Interviewer: The target is a bacterial O-acetyl-ADP-ribose deacetylase: MSTPLLTVEAGGAHIDLLIGDITTLDVDAIVNAANRTLLGGGGVDGAIHRAAGPELKMECETLGGCEPGDAKITSGYRLKAGHVIHAVGPIWRGARVDDTERPKEELLLASCYRVSLMLAAQNGLTSIAFPAISTGAYAFPPQRAARIACGTVVSELSAKPLGLTRVVLCCFTAQSAQCHVEALAEMGLA

The starting nanobody is: QLQLVESGGGLVQAGGSMRLSCAASGSISNDVMGWHRQAPGKQRELVAAIIGGVTNYDDSVKGRFTISRDNTKNTVYLQMNSLKVEDTAVYYCARIMANTPGTWNYWGQGTQVTVSS

Backbone model:
Amino acid sequence: MSTPLLTVEAGGAHIDLLIGDITTLDVDAIVNAANRTLLGGGGVDGAIHRAAGPELKMECETLGGCEPGDAKITSGYRLKAGHVIHAVGPIWRGARVDDTERPKEELLLASCYRVSLMLAAQNGLTSIAFPAISTGAYAFPPQRAARIACGTVVSELSAKPLGLTRVVLCCFTAQSAQCHVEALAEMGLA
Amino acid sequence: QLQLVESGGGLVQAGGSMRLSCAASGSISNDVMGWHRQAPGKQRELVAAIIGGVTNYDDSVKGRFTISRDNTKNTVYLQMNSLKVEDTAVYYCARIMANTPGTWNYWGQGTQVTVSS
């Protein structure tokens, strides 16, 4: 088990930052950056389906899809993780002129993290790993996404006990990890 | 040709200090840099990492070891104080390049640190 690049604490849980392959992690659940069909795709979604085996898609076919901002839980099948939480992130539509409210995309992305944490808690899970949701083909600006990821995770863990002792932020690249480090530092945690 | 060259290892008595250096063949300013060690019969473990301006350490070395870097010299350092016999290992410098997917992509050849009682 490798030492994380950074560990911070919130609400009695450890938040571990690492760069790596989420499909190899020994956690109770990994979060999939899914599309609305839940039937697989490219990027981390494809990697999770390949590593879990075909039974994952068969279970996902029974779920009837999932709307942006929401998530559904399945078995992990051949993964080391016992569960997959399939979260559907928003597609980034670009900055809006004269918009003083949080963009819808930011609210939907925060919801992905919140719902995923709630599903883990409801299922009695103590550890969960997140990829960088929506920052690939969905084009969410990585810095904004990292702020939302870190902010939502810290806020939810601090608000009430969820039974989670470990939350992993699993970044695919050093650039993504840098964005999360900067987000945690802005919050005074790094 | 991406190279990392460690230096500064050797024999030291327990309680002593030692500084390791790692010279990189290119800019490291945007990379994740780390020191790993491998004791005889054990798996390689991350000891210290530096990412941006933030450092992190394995619990076994917190308060005794300090990682730093000099981006103008493309060099990473590991200052090791209050050394213990259990710190005896081959120490490896490692790098994750900003634009390369995956984890620790580049490794030095290692430098032996031996702590005697």
């Amino acid at each position: 088990m490798s030492t994380p690049l950074l560990t911070v604490e919130a609400g009695g849980a450890h938040i571990d930052l690492l760069i790596g392959d989420i499909t190899t992690l020994d956690v109770d659940a990994i979060v999939n950056a899914a599309n609305r069909t839940l039937l697989g795709g490219g990027g981390v979604d494809g990697a999770i389906h390949r590593a879990a085996g075909p039974e994952l898609k068969m279970e996902c076919e029974t779920l009837g899809g999932c709307e942006p901002g929401d998530a559904k839980i399945t078995s992990g099948y051949r993964l080391k993780a016992g569960h997959v939480i399939h979260a559907v992130g928003p597609i980034w539509r670009g900055a809006r002129v004269d918009d003083t409210e949080r963009p819808k995309e930011e609210l939907l992305l925060a919801s992905c993290y919140r719902v995923s944490l709630m599903l883990a808690a409801q299922n009695g899970l103590t550890s969960i790993a997140f990829p960088a949701i929506s920052t690939g083909a969905y084009a969410f600006p990585p810095q904004r996404a990292a702020r939302i990821a870190c902010g939502t995770v810290v806020s939810e863990l601090s608000a009430k006990p969820l039974g989670l002792t470990r939350v992993v932020l699993c970044c695919f690249t050093a650039q993504s990890a840098q964005c999360h480090v900067e987000a945690l530092a802005e919050m005074g945690l790094a | 040709q991406l190279q990392l060259v460690e230096s500064g290892g050797g024999l030291v008595q327990a309680g002593g200090s030692m500084r390791l250096s790692c010279a990189a063949s290119g800019s490291i300013s945007n990379d994740v840099m780390g020191w790993h060690r491998q004791a005889p019969g054990k798996q390689r473990e991350l000891v210290a990492a530096i990412i941006g301006g933030v450092t992190n350490y394995d619990d076994s070395v917190k308060g005794r070891f300090t990682i730093s870097r000099d981006n103008t010299k493309n060099t990473v350092y590991l200052q090791m104080n209050s050394l213990k016999v259990e710190d005896t290992a081959v120490y490896y410098c490692a790098r994750i390049m900003a634009n390369t997917p995956g984890t620790w992509n580049y490794w030095g050849q290692g430098t032996q640190v031996t702590v005697s009682s």

Where do they meet?

Designer: The site combines the target's N-terminal stretch, Thr3 to Leu6, with Ile19, the Phe172 loop and the helix after it. The binder's CDR2 spans the N-terminal stretch and the helix, while CDR3 covers Ile19 and Phe172. Numbering runs sequentially along each chain, without an antibody scheme. All structures and binding outcomes here are computed predictions, not measurements.

Interviewer: Each mutant is built on and compared with the best design so far, the reference. What does G52L do?

Designer: Gly52 in CDR2 only grazes the target's Gln178. With leucine, predicted binding is improved, and this becomes the reference. Leu52 lies against Gln178, Val181 and Glu182 on the target helix, and binder Asn30 gains a backbone hydrogen bond to Gln178. The side chain probably covers surface that glycine leaves bare.

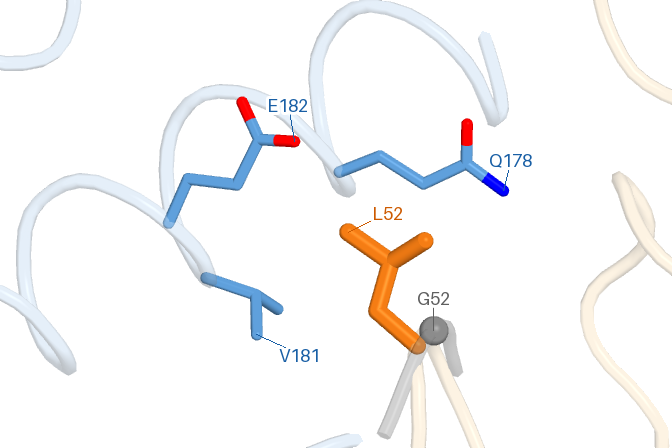
G52L is shown with the old residue gray, the new one orange, and target Gln178, Val181 and Glu182 blue. Dashes in these pictures mark polar contacts in a single prediction; the description keeps to bonds found in a majority of the models.

Interviewer: What about P101G?

Designer: Pro101 in CDR3 rests on the target's Phe172. Predicted binding is sharply reduced, and the mutant has no reliable placement. Glycine removes a nonpolar ring and loosens the backbone, either of which could matter.

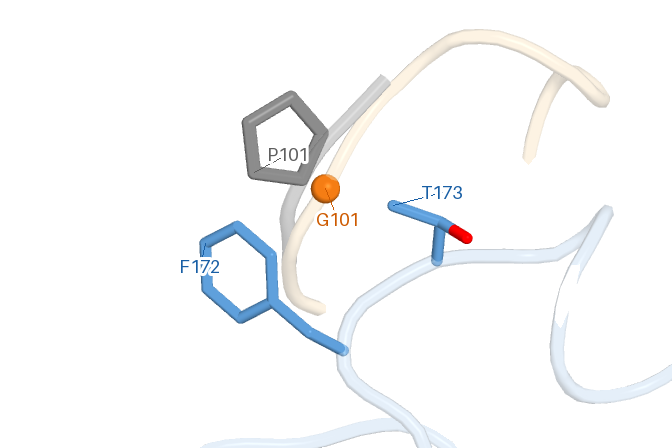
P101G is shown beside target Phe172 and Thr173.

Interviewer: And D31R+G102R+T103I?

Designer: Binder Asp31 and Thr103 lightly touch target Gln178 and Ile19, respectively, while Gly102 shares a backbone hydrogen bond with target Phe172. Together the swaps greatly reduce predicted binding, leaving no trustworthy pose. Arginine at 102 may disturb that bond, but this mutant cannot single it out.

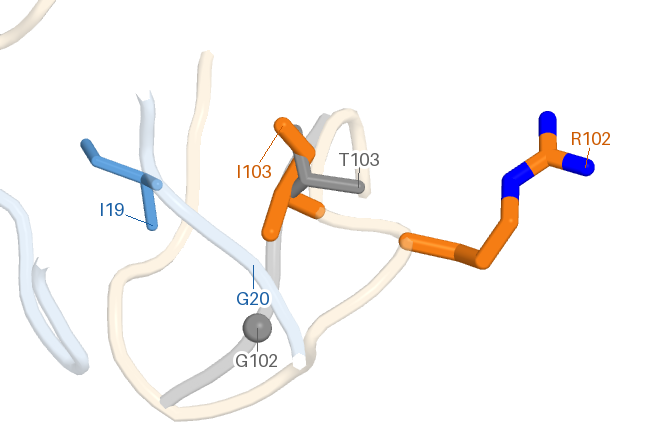
G102R+T103I is laid onto the reference pose near target Ile19 and Gly20.

Interviewer: How does V32W+I96Y+N99L fare?

Designer: Binder Val32 contacts target Leu5, Ile96 sits against target Ile19, and Asn99 skims target Thr173 and Gln175. Predicted binding is strongly reduced, and how the partners meet becomes uncertain. The aromatic rings may crowd the interface, though their effects are not separated.

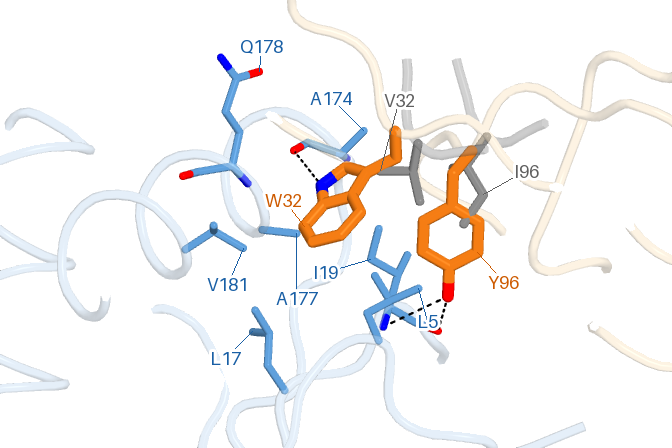
V32W+I96Y is shown with target residues including Leu5, Ile19 and Ala174.

Interviewer: What happens with A49V?

Designer: Ala49 in CDR2 just reaches the target's Leu5. Valine improves predicted binding and is carried forward. It settles against Leu5, while binder Val32 and Trp104 lose their packing there. The larger nonpolar side chain apparently covers that leucine well enough to justify the trade.

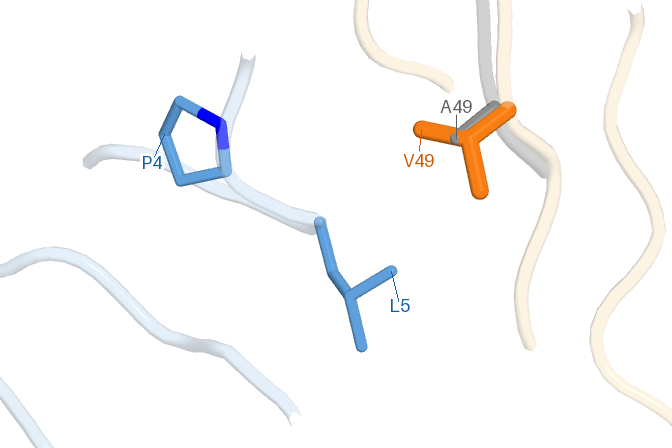
A49V is shown beside target Pro4 and Leu5.

Interviewer: And the reversal, L52G?

Designer: Binder Leu52 covers target Gln178, Val181 and Glu182. Restoring glycine reduces predicted binding. Only a faint touch on Gln178 remains, and among other rearrangements, binder Asn30 and Leu46 lose their backbone hydrogen bonds to the target. Leucine may help seat the wider interface.

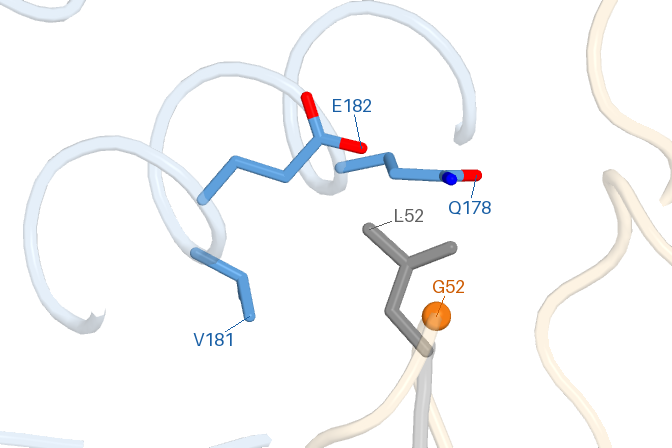
L52G is shown with target Gln178, Val181 and Glu182.

Interviewer: What does N105H do?

Designer: Asn105 in CDR3 has no persistent contact with the target. Predicted binding is improved, so His105 joins Val49 and Leu52 in the reference. Histidine makes no lasting contact either, so the contacts do not explain the gain.

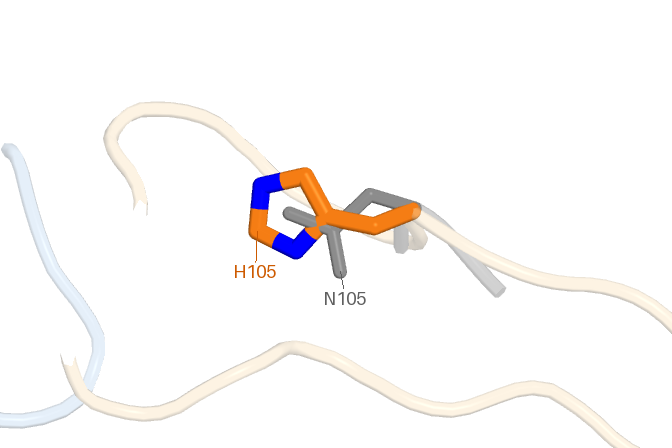
N105H is shown with no target residue close enough to draw.

Interviewer: How about N30D+A98S+W104Y?

Designer: The backbones of binder Asn30 and Ala98 hydrogen-bond to target Gln178 and Gln175, respectively, while Trp104 now has no steady partner. The combination greatly reduces predicted binding. Asp30 keeps its bond, but Ser98 does not, and the pose shifts, breaking binder Leu46's bond to target Thr3. That shift may be the cost, with no single swap clearly responsible.

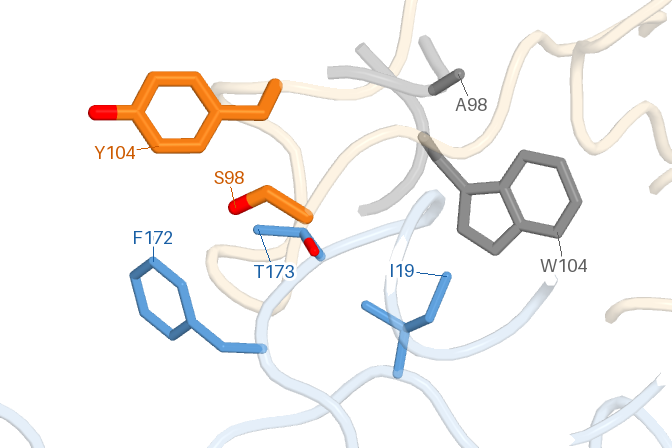
A98S+W104Y is shown near target Ile19, Phe172 and Thr173, with the old binder laid onto the new pose.

Interviewer: What about G102K?

Designer: Binder Gly102 pairs its backbone with that of target Phe172. With lysine, predicted binding is severely reduced. The hydrogen bond disappears, and lysine finds no stable contact. Glycine can adopt backbone angles that other residues find difficult, which may be needed here and would also fit the earlier mutant containing Arg102.

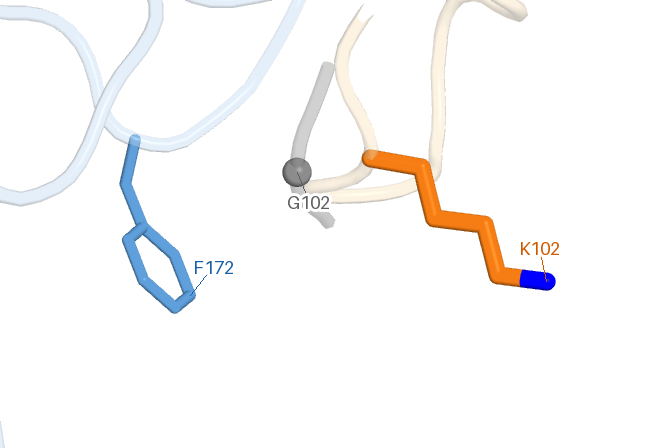
G102K is shown beside target Phe172.

Interviewer: And D31Y+L52I+A98Y?

Designer: Binder Asp31 grazes target Gln178, Leu52 lies along the helix, and Ala98 bonds to the backbone of target Gln175. This mutant has reduced predicted binding. Tyr98 adds helix packing and a backbone bond to target Ala174, and binder Thr103 meets target Ile19. However, Tyr31 has no steady partner and Ile52 loses target Val181. That loss might outweigh the additions, but the swaps are entangled.

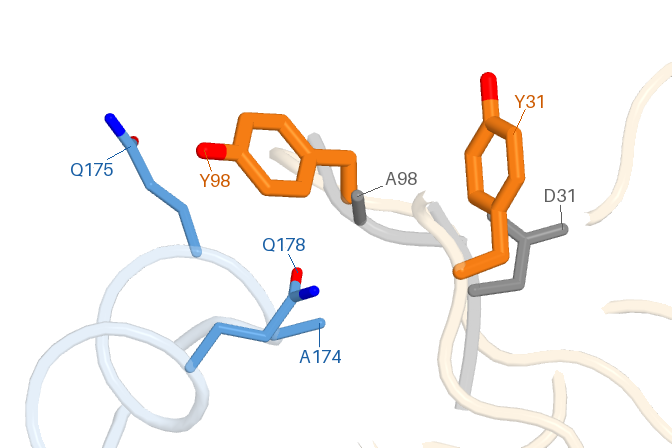
D31Y+A98Y is shown with target Ala174, Gln175 and Gln178.

Interviewer: What does L52F give?

Designer: Binder Leu52 spans target Gln178, Val181 and Glu182. Phenylalanine reduces predicted binding by a wide margin. It keeps only the Gln178 packing, and binder Leu46 loses its bond to target Thr3. The broad, rigid ring probably cannot follow the helix surface as leucine does.

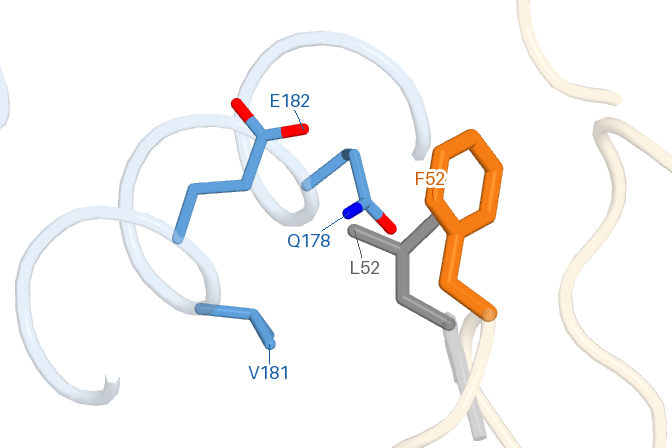
L52F is shown against target Gln178, Val181 and Glu182.

Interviewer: How does P101V do?

Designer: Binder Pro101 leans on target Phe172. Predicted binding is reduced, though less than with glycine. Valine still contacts Phe172, suggesting that nonpolar bulk does part of the job and proline's constraint on the loop supplies more.

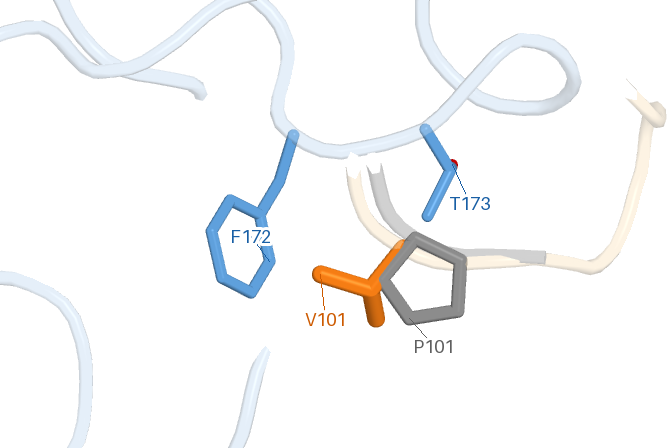
P101V is shown beside target Phe172 and Thr173.

Interviewer: And V32L?

Designer: Val32 in CDR1 now only brushes target Leu5, Ile19 and Ala174. The swap brings a large reduction in predicted binding. Leu32 packs against Leu5, but among other changes, binder Leu52 loses target Val181 and binder Gly102 loses its bond to target Phe172. Extra bulk may push the neighboring loops out of place, consistent with the mutant containing Trp32.

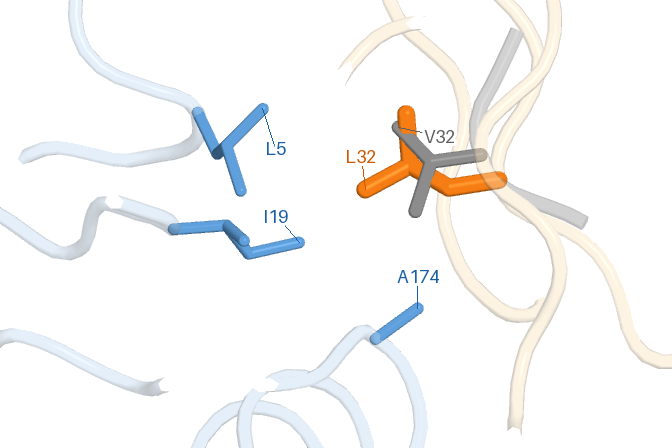
V32L is shown among target Leu5, Ile19 and Ala174.

Interviewer: What happens with L52Q?

Designer: Binder Leu52 touches the target's nonpolar Val181 as well as Gln178 and Glu182. With glutamine, predicted binding is reduced. It retains the Gln178 and Glu182 packing and adds a hydrogen bond to Glu182, but gives up Val181. A polar bond competing with water probably cannot repay the lost hydrophobic contact.

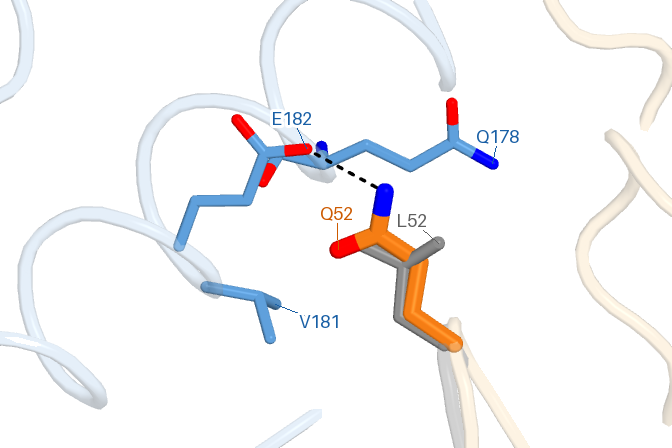
L52Q is shown with target Gln178, Val181 and Glu182.

Interviewer: What about N56D?

Designer: Asn56 in CDR2 hydrogen-bonds to the backbone of target Pro4 and rests against Leu5 and Leu6. Predicted binding is sharply reduced, and no dependable pose emerges. Aspartate has a similar shape but lacks the amide's hydrogen-bond donor, so it likely puts a negative charge beside a backbone carbonyl and nonpolar side chains.

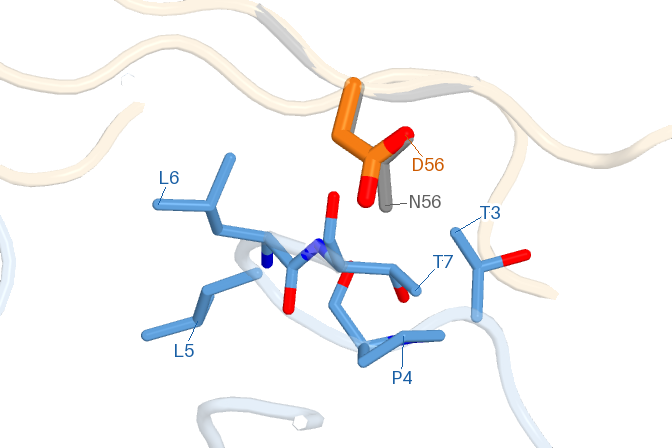
N56D is laid onto the reference pose beside target Thr3 through Thr7.

Interviewer: And N30T+I51L+N56I?

Designer: Binder Asn30 bonds to target Gln178, Ile51 covers target Ala177, Gln178 and Val181, and Asn56 bonds to target Pro4. Together these swaps strongly reduce predicted binding. Those hydrogen bonds vanish, Leu51 trades Val181 for target Leu5, and the pose shifts, moving binder Leu52 to target Ala174 and Gln175. Losing polar anchors may let the binder slide, although no swap is isolated.

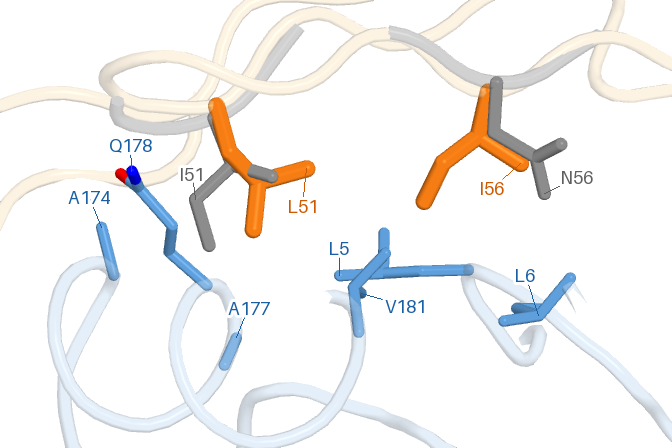
I51L+N56I is shown near target Leu5, Leu6, Ala177, Gln178 and Val181, with the old binder laid onto the new pose.

Interviewer: How does L52I fare alone?

Designer: Binder Leu52 again starts against target Gln178, Val181 and Glu182. Its isomer reduces predicted binding. Isoleucine reaches the same residues, so the contacts alone offer no explanation. Branching closer to the backbone may make the fit less comfortable.

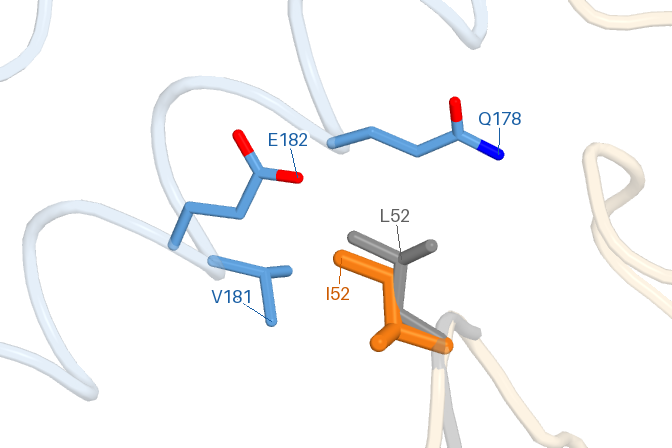
L52I is shown against target Gln178, Val181 and Glu182.

Interviewer: What about M97L+N99T+T100V?

Designer: In CDR3, Met97, Asn99 and Thr100 lightly touch target Ala174, Gln175 and Thr173, respectively. Predicted binding is improved, and the mutant becomes the reference. The new residues still only skim the target, but binder Thr103 now packs against target Ile19. The loop may settle differently, an effect that can only be credited to the group.

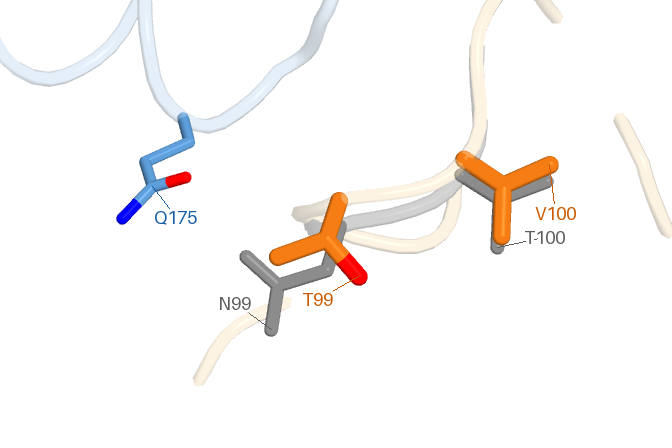
N99T+T100V is shown near target Gln175.

Interviewer: Where does that leave the design?

Designer: The best overall carries A49V+G52L+M97L+N99T+T100V+N105H. Its predicted binding is greatly improved over the start, and its interface is modeled with confidence. Its sequence is: QLQLVESGGGLVQAGGSMRLSCAASGSISNDVMGWHRQAPGKQRELVAVIILGVTNYDDSVKGRFTISRDNTKNTVYLQMNSLKVEDTAVYYCARILATVPGTWHYWGQGTQVTVSS

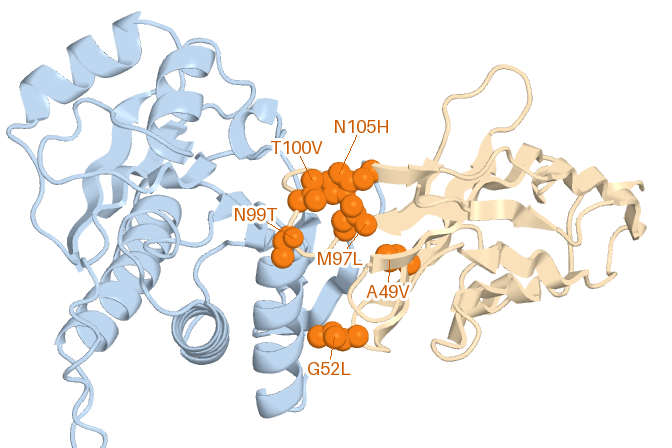
The final complex shows the target in pale blue and the binder in pale orange, with side chains that differ from the start as orange spheres.

Interviewer: What does this target want from a binder?

Designer: The predictions favor closely fitted nonpolar side chains held in register by hydrogen bonds involving the backbone. On the target helix around Val181, that means binder Ile51, Leu52 and Val54, with leucine preferred at 52 over glycine, isoleucine, glutamine and phenylalanine. Along the N-terminal stretch, binder Val49 covers target Leu5, the neutral amide of Asn56 bonds to target Pro4, and Leu46 and Asp58 hold target Thr3.

In CDR3, they favor Pro101 and Gly102 against target Phe172, supported by Ile96 and Thr103 on target Ile19 and the Ala98 backbone on target Ala174 and Gln175. His105 and the group of Leu97, Val100 and Thr99 are also favored, for less clear reasons.

The predictions argue against more bulk at binder position 32, phenylalanine at 52, a negative charge at 56, and replacing Pro101 or Gly102. A new contact needs to be weighed against whatever it displaces elsewhere in the interface.